Fitting an antibody to cytochrome c oxidase assembly factor 6

The surface this antibody covers on cytochrome c oxidase assembly factor 6 has three parts: a loop at the amino terminus, a helical patch of aromatic and charged side chains, and a helical stretch toward the carboxyl end. Nothing here is measured; every structure and outcome is a prediction.

The target sequence is: MGLFSKEKSPEAPNRSKREKCWESRDIYFKCLDRIDVVNPLDKNVQDKISKNCSKEDAQFQKDCVASWVKYFKEKRPFDIKKEKILREAAEQQANAKIEK

The starting heavy and light variable domains are: VH: EVQLQESGPSLVKPSQTLSLTCSVTGDSVTRRIWSWIRKFPGNKLEYMGYIYPDGDAEYHPSLKSRISITRDTSKNQYYLQLNSVTTEDTATYYCASDDGTVWGAGTTVTVSS VL: DIVLTQSPATLSVTPGDSVSLSCRASQSVKRDLHWYQQKSHESPRLLIKYAVIKESGIPSRFSGSGSGTDFTLSINSVETEDFGMYFCQQSREWPSTFGGGTKLEIK

Predicted structure:
């Protein structure tokens, strides 16, 4: 999701379709994590994805409309960078407390 | 490169419907989550809602009974409709990308009799 | 809804001064706290996302810190173009909410 948005409440329309789409996304992205692929739209990794994560990619594309698939694939490199920066910031804060 | 521009009336009478258009250039309206935010007199900002890449929308709970956010992919636009307005809806209305990186210039709407 | 309280409401400074703007959340937002600048007659400009990540193109004199409920935007050596309004925004819980703003003005 973006900076402003949050997942809808359980009773919102289309929640079950989005939950299935987002679950299949997570399975596919976990596969990409295992093969160290950050940007699934990079031309240089397409063979690697096809060999190792083709079933997960196919299920993701089946469960999500094309606009969601494109959105999530484009967002993944940013999300990985964000999590790395925040993890490093938390480690620095914890280390400073220990040294006191 | 991505640009947003709001358009619509600057004056709306109480009880009427406020309708605004956001025109998107440099990106597809289906490639991002797009938002409507308003700024009241006195510099108070309110996040009104957003529209997903699949066309589904989320709304601020206080507005849910009278707000609609929709889109037209062939025109590359998304819309705000706010029903039954009162003078308390007087504000500057912005369209924005949901990651906060792109904003329209804003359009001031006055609700007055 | 999560209330964000910004202080001070107005901060009067001379160019070259260093300042800190405060944003306090009514409950933990972890690091889901973002800072915007809005100058007169302009739209908001994202400065800092996720409490500490500077947006591309934002000058190095801007920095953010904090987590949980207490957050700070720091401007090291204020420049004349920095005067205007500053807002914090949380994206931890829907609805996303904004602080009331801090006006940074020339002394």
């Amino acid at each position: 999701m973006g900076l402003f948005s949050k997942e809808k409440s359980p009773e919102a329309p289309n929640r079950s379709k989005r939950e299935k789409c987002w679950e299949s996304r997570d399975i596919y992205f976990k596969c990409l994590d295992r093969i160290d692929v950050v940007n699934p739209l990079d031309k240089n990794v397409q063979d690697k994805i096809s060999k190792n994560c083709s079933k997960e990619d196919a299920q993701f594309q089946k469960d999500c409309v094309a606009s969601w698939v494109k959105y999530f694939k484009e967002k993944r490199p940013f999300d990985i960078k964000k999590e790395k920066i925040l993890r490093e910031a938390a480690e620095q804060q914890a280390n400073a407390k220990i040294e006191k | 490169e991505v640009q947003l521009q709001e358009s619509g009336p600057s004056l709306v009478k109480p009880s009427q419907t406020l309708s605004l258009t956001c025109s998107v250039t440099g990106d597809s309206v289906t490639r991002r989550i797009w938002s409507w935010i308003r700024k009241f007199p006195g510099n108070k900002l309110e996040y009104m809602g957003y529209i997903y890449p699949d066309g589904d929308a989320e709304y601020h709970p206080s507005l849910k009974s009278r707000i609609s956010i929709t889109r037209d992919t062939s025109k590359n636009q998304y819309y705000l409709q706010l029903n039954s307005v009162t003078t308390e809806d007087t504000a500057t209305y912005y369209c924005a990308s949901d990651d906060g990186t792109v904003w329209g210039a804003g359009t001031t709407v006055t609700v007055s009799s | 809804d999560i209330v964000l309280t910004q202080s001070p409401a107005t901060l009067s400074v001379t160019p070259g001064d260093s300042v800190s703007l405060s944003c306090r959340a009514s409950q933990s937002v972890k690091r889901d706290l973002h800072w915007y600048q809005q100058k007169s007659h302009e739209s908001p400009r994202l400065l800092i996302k996720y409490a500490v990540i500077k947006e591309s193109g934002i000058p190095s004199r801007f920095s953010g810190s904090g987590s949980g409920t207490d957050f700070t935007l720091s401007i090291n050596s204020v420049e004349t173009e920095d005067f205007g309004m500053y807002f914090c925004q949380q994206s931890r819980e829907w609805p996303s909410t904004f602080g009331g703003g801090t006006k940074l003005e020339i002394k």

Numbering runs sequentially along each chain, without an antibody scheme. Each variant is compared with the working design, the best so far, and its edits carry forward only where stated.

If heavy Y52D and heavy D99R were made, binding would probably be severely compromised. Heavy Tyr52 rests against target Arg18 and Trp68, while heavy Asp99 grazes target Leu3. The variant has no reliable modelled placement, so losing the aromatic ring is only one possible cause.

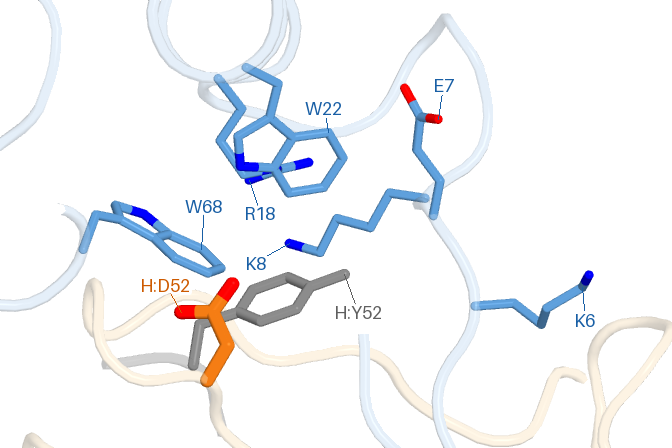
Heavy Y52D is overlaid on the earlier pose near target Arg18 and Trp68, with the old side chain gray, the new one orange and target residues blue. Only one of the repeated predictions is pictured each time, with dashes for its possible hydrogen bonds; a bond that most other predictions lack is treated as absent in the text.

It would seem that heavy A57D with light K49L leaves predicted affinity about where it was. Neither position holds a steady contact with the target before or after, which may explain the tolerance.

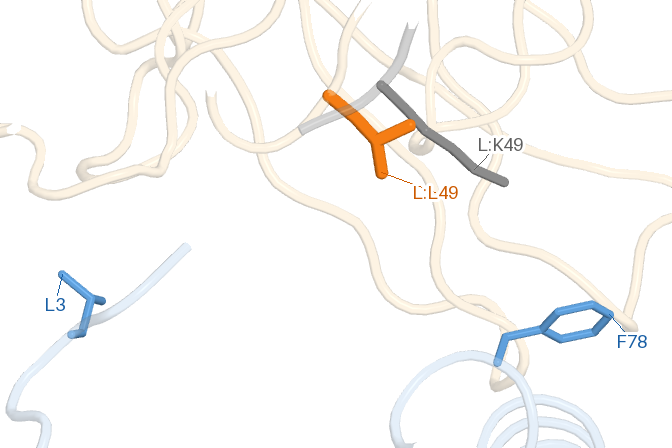
Light K49L is shown with target Leu3 and Phe78.

Heavy I33Y with heavy D98T hurts computed binding badly. Heavy Ile33 lies against target Tyr71, and heavy Asp98 makes backbone hydrogen bonds with target Leu3 and Phe4. No dependable complex emerges. Tyrosine may crowd the first site, or branched threonine may disturb the backbone pairing.

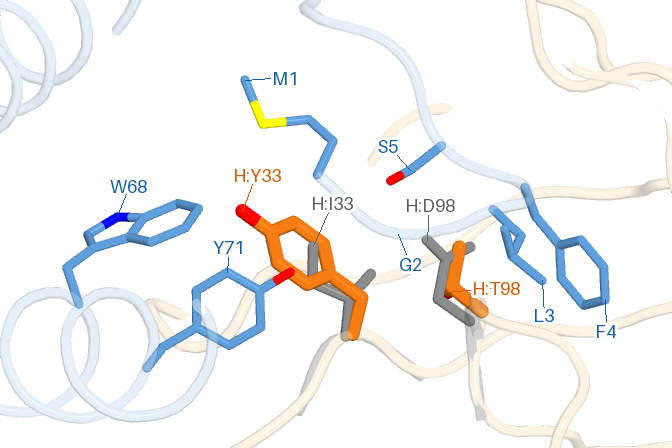
Heavy I33Y and D98T are overlaid on the earlier pose near target Leu3, Phe4 and Tyr71.

According to the model, heavy S35A with heavy Y50W greatly decreases binding. Heavy Ser35 only brushes target Phe4, as heavy Tyr50 does target Glu7. The variant's placement is uncertain, and such faint contacts do not explain the loss.

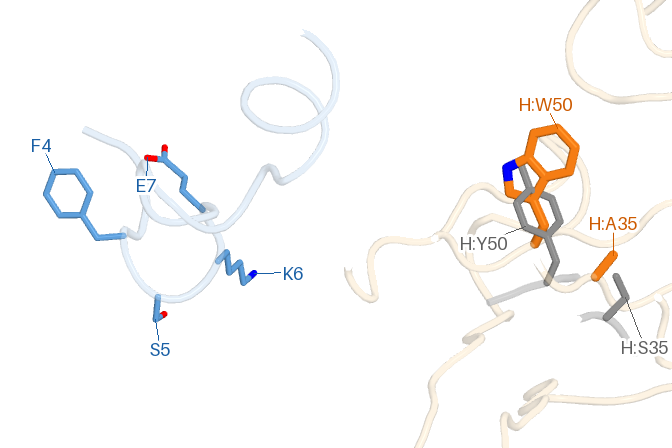
Heavy S35A and Y50W are shown with target Phe4 and Glu7.

With heavy D54N and heavy A96R, binding would probably be much weaker. Heavy Asp54 touches and hydrogen bonds to target Trp68, whereas heavy Ala96 has no steady partner. The new contacts cannot be assigned. The amide might alter that bond, or the long arginine might not fit.

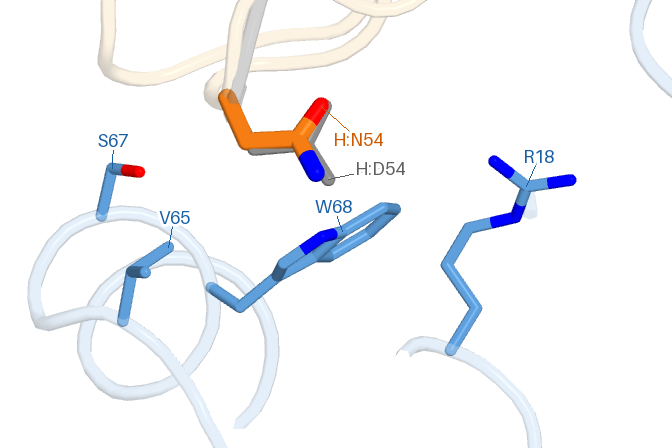
Heavy D54N is overlaid on the earlier pose near target Ser67 and Trp68.

Heavy Y52L with light R92E appears to raise predicted affinity. Heavy Leu52 keeps the tyrosine's contacts with target Arg18 and Trp68. Light Arg92 puts a positive charge beside target Lys6, and glutamate turns that likely repulsion into a salt bridge. Elsewhere, heavy Asp56 gains a hydrogen bond to target Asn14, and light Ser91 shifts its packing from target Leu3 to Phe4. Charge relief is a plausible explanation, though neither edit is tested alone. Both enter the working design.

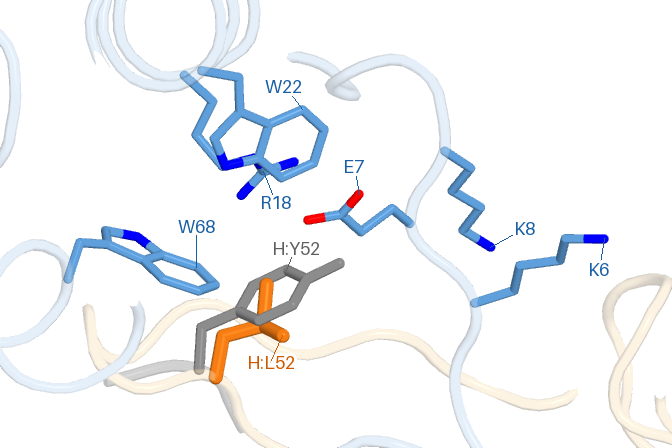
Heavy Y52L is shown with target Arg18, Trp22 and Trp68.

Light E92Y with light S96F hurts computed binding severely. Tyrosine cannot make the salt bridge from light Glu92 to target Lys6, and phenylalanine puts a large ring in place of light Ser96, which has no steady target contact here. Crowding is possible, but there is no trustworthy structure to confirm it.

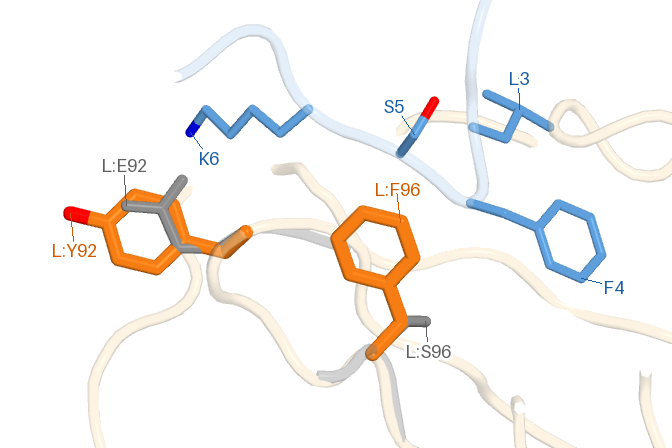
Light E92Y and S96F are overlaid on the earlier pose near target Leu3, Phe4 and Lys6.

In the model, light R31Y with light I53M increases binding. Light Tyr31 preserves the arginine's hydrogen bond to target Gln93 and adds packing against target Leu86 and Ala89. Light Met53 keeps the isoleucine's contacts with target Lys82 and Ile85, exchanging Leu86 for Phe78. Light Lys49 and Tyr50 also reach target Phe78, and light Ser67 bonds to target Gln93. Together, the ring and the flexible methionine seem to cover this helix's nonpolar face more fully. Both edits join the working design.

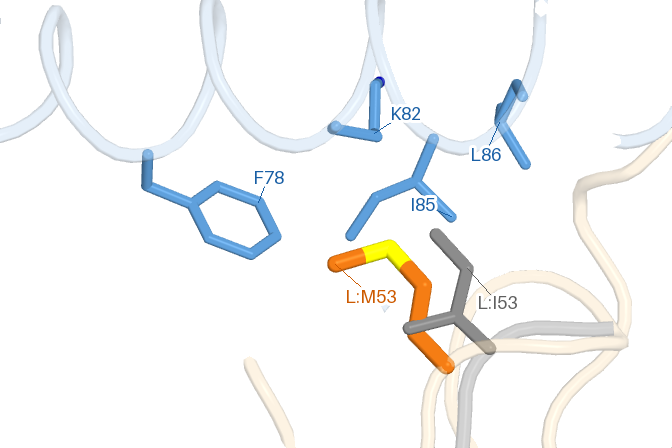
Light I53M is shown with target Phe78, Lys82, Ile85 and Leu86.

If heavy L52Y and light Y31S were made, binding would probably be compromised. Heavy Leu52 now touches only target Trp68, and tyrosine adds Arg18. Light Ser31, however, keeps target Leu86 while losing Ala89 and Gln93. The hydrogen bonds from heavy Asp56 and light Ser67 also vanish. These losses may outweigh a new salt bridge between heavy Glu58 and target Arg18.

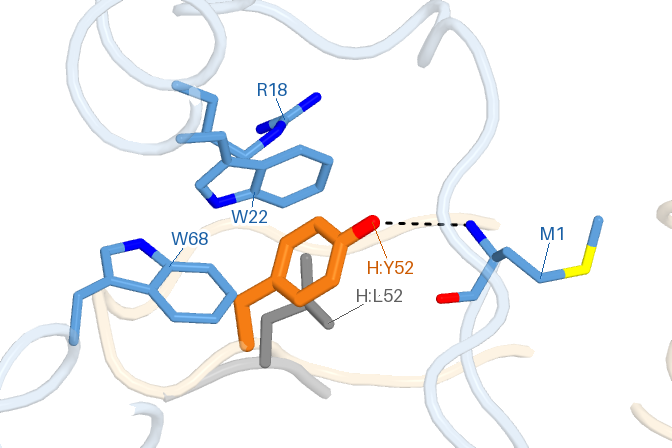
Heavy L52Y is shown with target Arg18 and Trp68.

It would seem that heavy L52W with heavy D56W leaves predicted affinity far lower. Heavy Trp52 retains target Trp68 and adds Ser5. Heavy Trp56 lies against target Ala12, Pro13 and Arg18, but lacks the aspartate's hydrogen bond to Asn14 and salt bridge to Arg18. Bulk may be a poor substitute for polar pairing here.

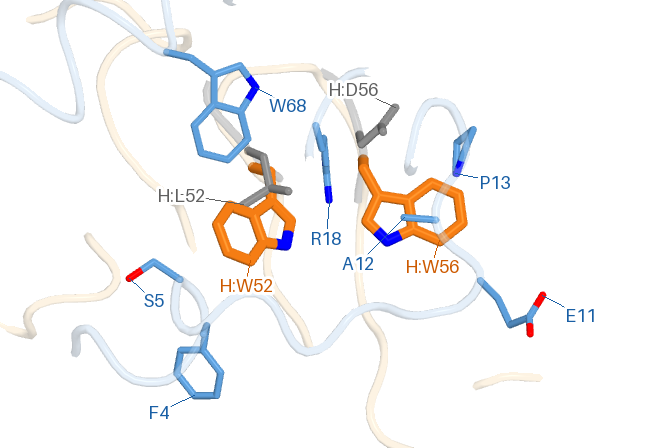
Heavy L52W and D56W are shown with target Pro13, Arg18 and Trp68.

Heavy L52D with light W94F hurts computed binding. Heavy Asp52 stays against target Trp68 and gains a salt bridge to Arg18, while light Phe94 gives up target Leu3 and only skims Phe4. Heavy Ile33, Ile37 and Tyr47 gain packing too, so added contacts are no guarantee. A charge may suit the target's tryptophan less well than leucine does at this position.

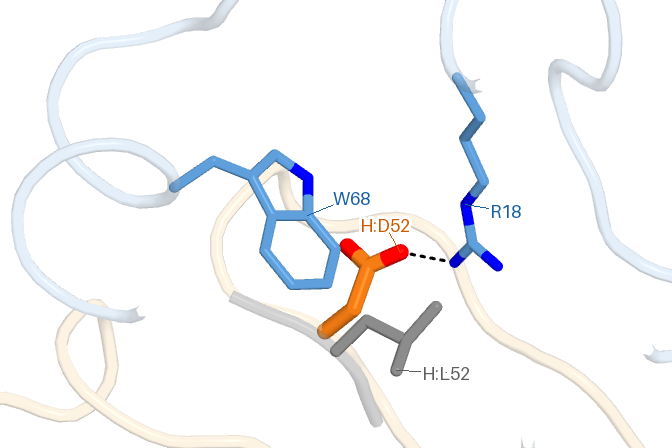
Heavy L52D is shown with target Arg18 and Trp68.

According to the model, heavy L52T with heavy D56F decreases binding. Heavy Thr52 still meets target Trp68, with less nonpolar surface than leucine. Heavy Phe56 leans on target Arg18 but loses the salt bridge, along with the links to target Pro13 and Asn14. Either change could contribute.

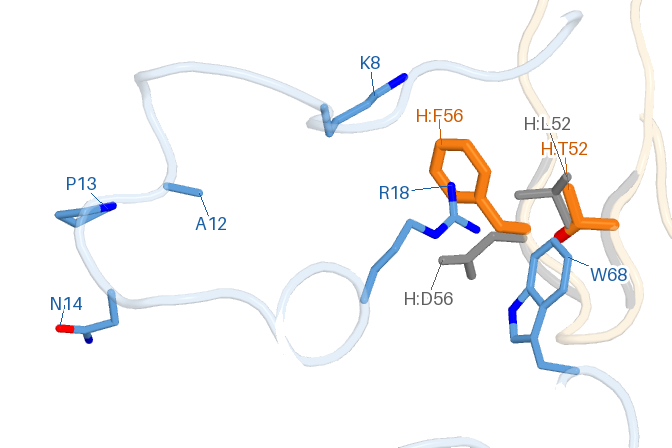
Heavy L52T and D56F are shown with target Asn14, Arg18 and Trp68.

With heavy P53R and light S96Y, binding would probably suffer greatly. Heavy Pro53 nestles against target Ser67, Trp68 and Tyr71, its backbone hydrogen bonded to Ser67, and light Ser96 now touches target Leu3. The variant cannot be placed reliably; both replacements may be too large.

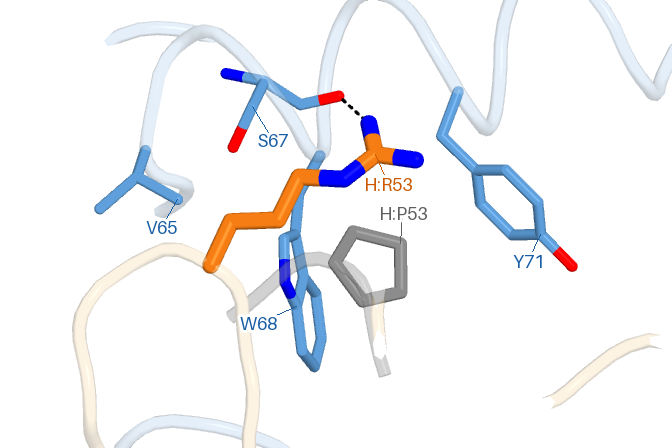
Heavy P53R is shown with target Ser67, Trp68 and Tyr71.

Heavy D54F with light W94V appears to lower predicted affinity sharply. Heavy Phe54 reaches target Arg18, Cys21, Val65 and Trp68 but forfeits the aspartate's hydrogen bond to Trp68. Light Val94 loses the tryptophan's hold on target Leu3. The broader packing, and a bridge from heavy Glu58 to target Arg18, apparently cannot compensate.

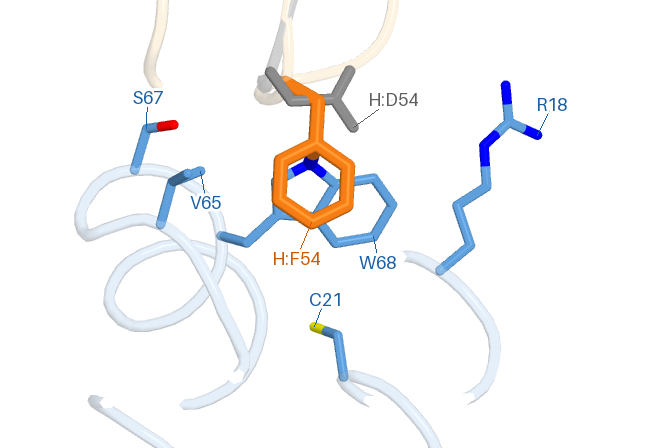
Heavy D54F is shown with target Arg18, Cys21, Val65 and Trp68.

Heavy Y50I with light E92F neither helps nor hurts computed binding appreciably. Heavy position 50 switches from target Leu3 to Phe4. Light Phe92 loses the salt bridge to target Lys6 and just grazes Lys8, while heavy Glu58 pairs with target Arg18. Perhaps avoiding a positive charge at light 92 matters more than the bridge itself, or the other changes offset its loss.

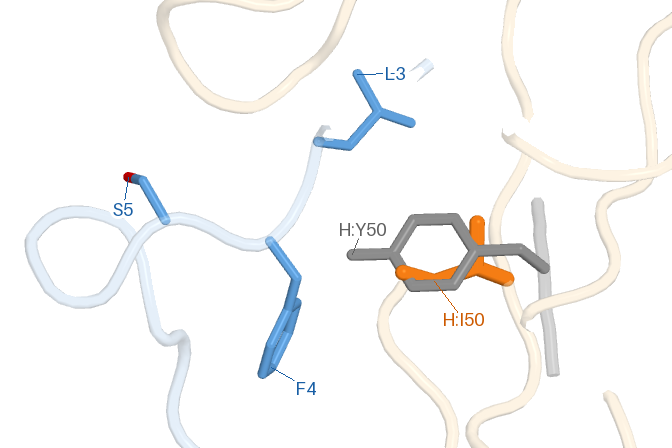
Heavy Y50I is shown with target Leu3, Phe4 and Ser5.

In the model, heavy A57S with light W94F leaves binding essentially unaffected. Heavy position 57 still has no steady partner, and light Phe94 lets go of target Leu3. Heavy Glu58 gains a bridge to target Arg18, and light Tyr31 bonds to the backbone of target Ala90. This tolerance suggests that heavy L52D is the costlier half of the earlier pairing with light W94F.

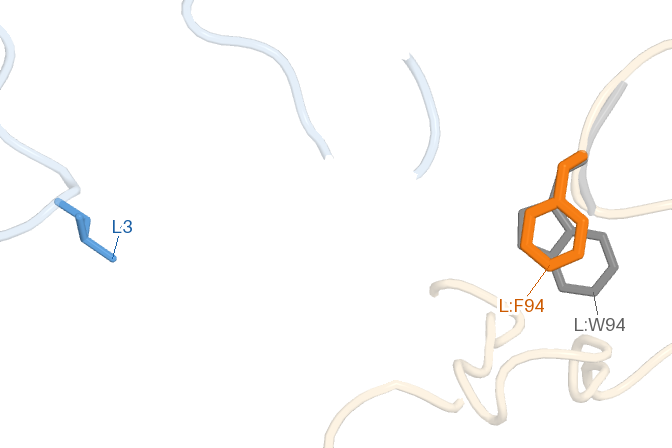
Light W94F is shown with target Leu3.

If heavy D56E and heavy D99T were made, binding would probably be little changed. Heavy Glu56 keeps the hydrogen bond to target Asn14 but loses Pro13 and the Arg18 salt bridge. Heavy position 99 trades glancing contact with target Met1 and Gly2 for the same with Leu3. Set beside the aromatic replacements at heavy 56, this hints that polarity matters more there than the salt bridge.

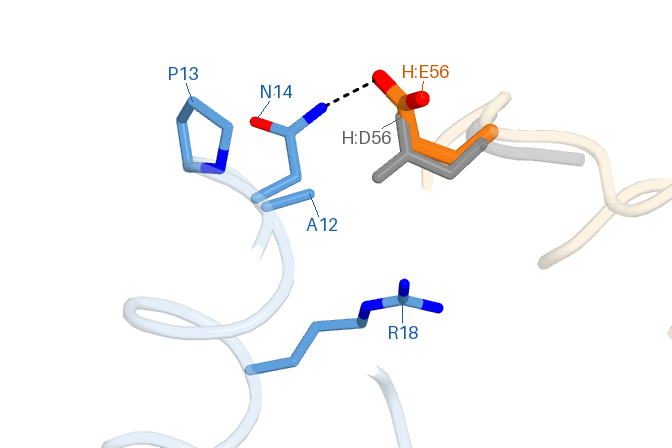
Heavy D56E is shown with target Pro13, Asn14 and Arg18.

The best design overall carries heavy Y52L and light R31Y, I53M and R92E. It is predicted to bind far better than the start, and its interface is modelled with confidence.

Its sequence is: VH: EVQLQESGPSLVKPSQTLSLTCSVTGDSVTRRIWSWIRKFPGNKLEYMGYILPDGDAEYHPSLKSRISITRDTSKNQYYLQLNSVTTEDTATYYCASDDGTVWGAGTTVTVSS VL: DIVLTQSPATLSVTPGDSVSLSCRASQSVKYDLHWYQQKSHESPRLLIKYAVMKESGIPSRFSGSGSGTDFTLSINSVETEDFGMYFCQQSEEWPSTFGGGTKLEIK

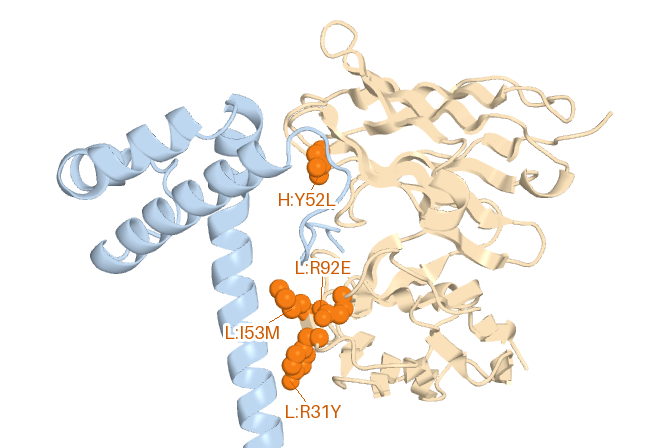
The final complex shows the target in pale blue and the antibody in pale orange, with side chains that differ from the start as orange spheres.

Around target Trp68 and Tyr71, the predictions favor modestly sized nonpolar side chains, namely heavy Ile33, Leu52 and Pro53, with heavy Asp54 supplying a hydrogen bond. Nearby, they favor an acidic residue at heavy 56 that reaches target Asn14. Along the helix from target Phe78 to Gln93, they favor light Tyr31 and Met53 together, combining nonpolar cover with a hydrogen bond. At the target's amino terminus, the preferred arrangement keeps heavy Asp98 on the backbone, a small residue at light 96, and no positive charge at light 92 facing target Lys6.

The predictions disfavor aromatic rings at heavy 54, heavy 56 and light 96, aspartate at heavy 52, and arginine at heavy 53. Because every variant pairs its edits, these preferences are inferences, but they point toward covering the helix's nonpolar face while preserving the heavy chain's hydrogen bonds.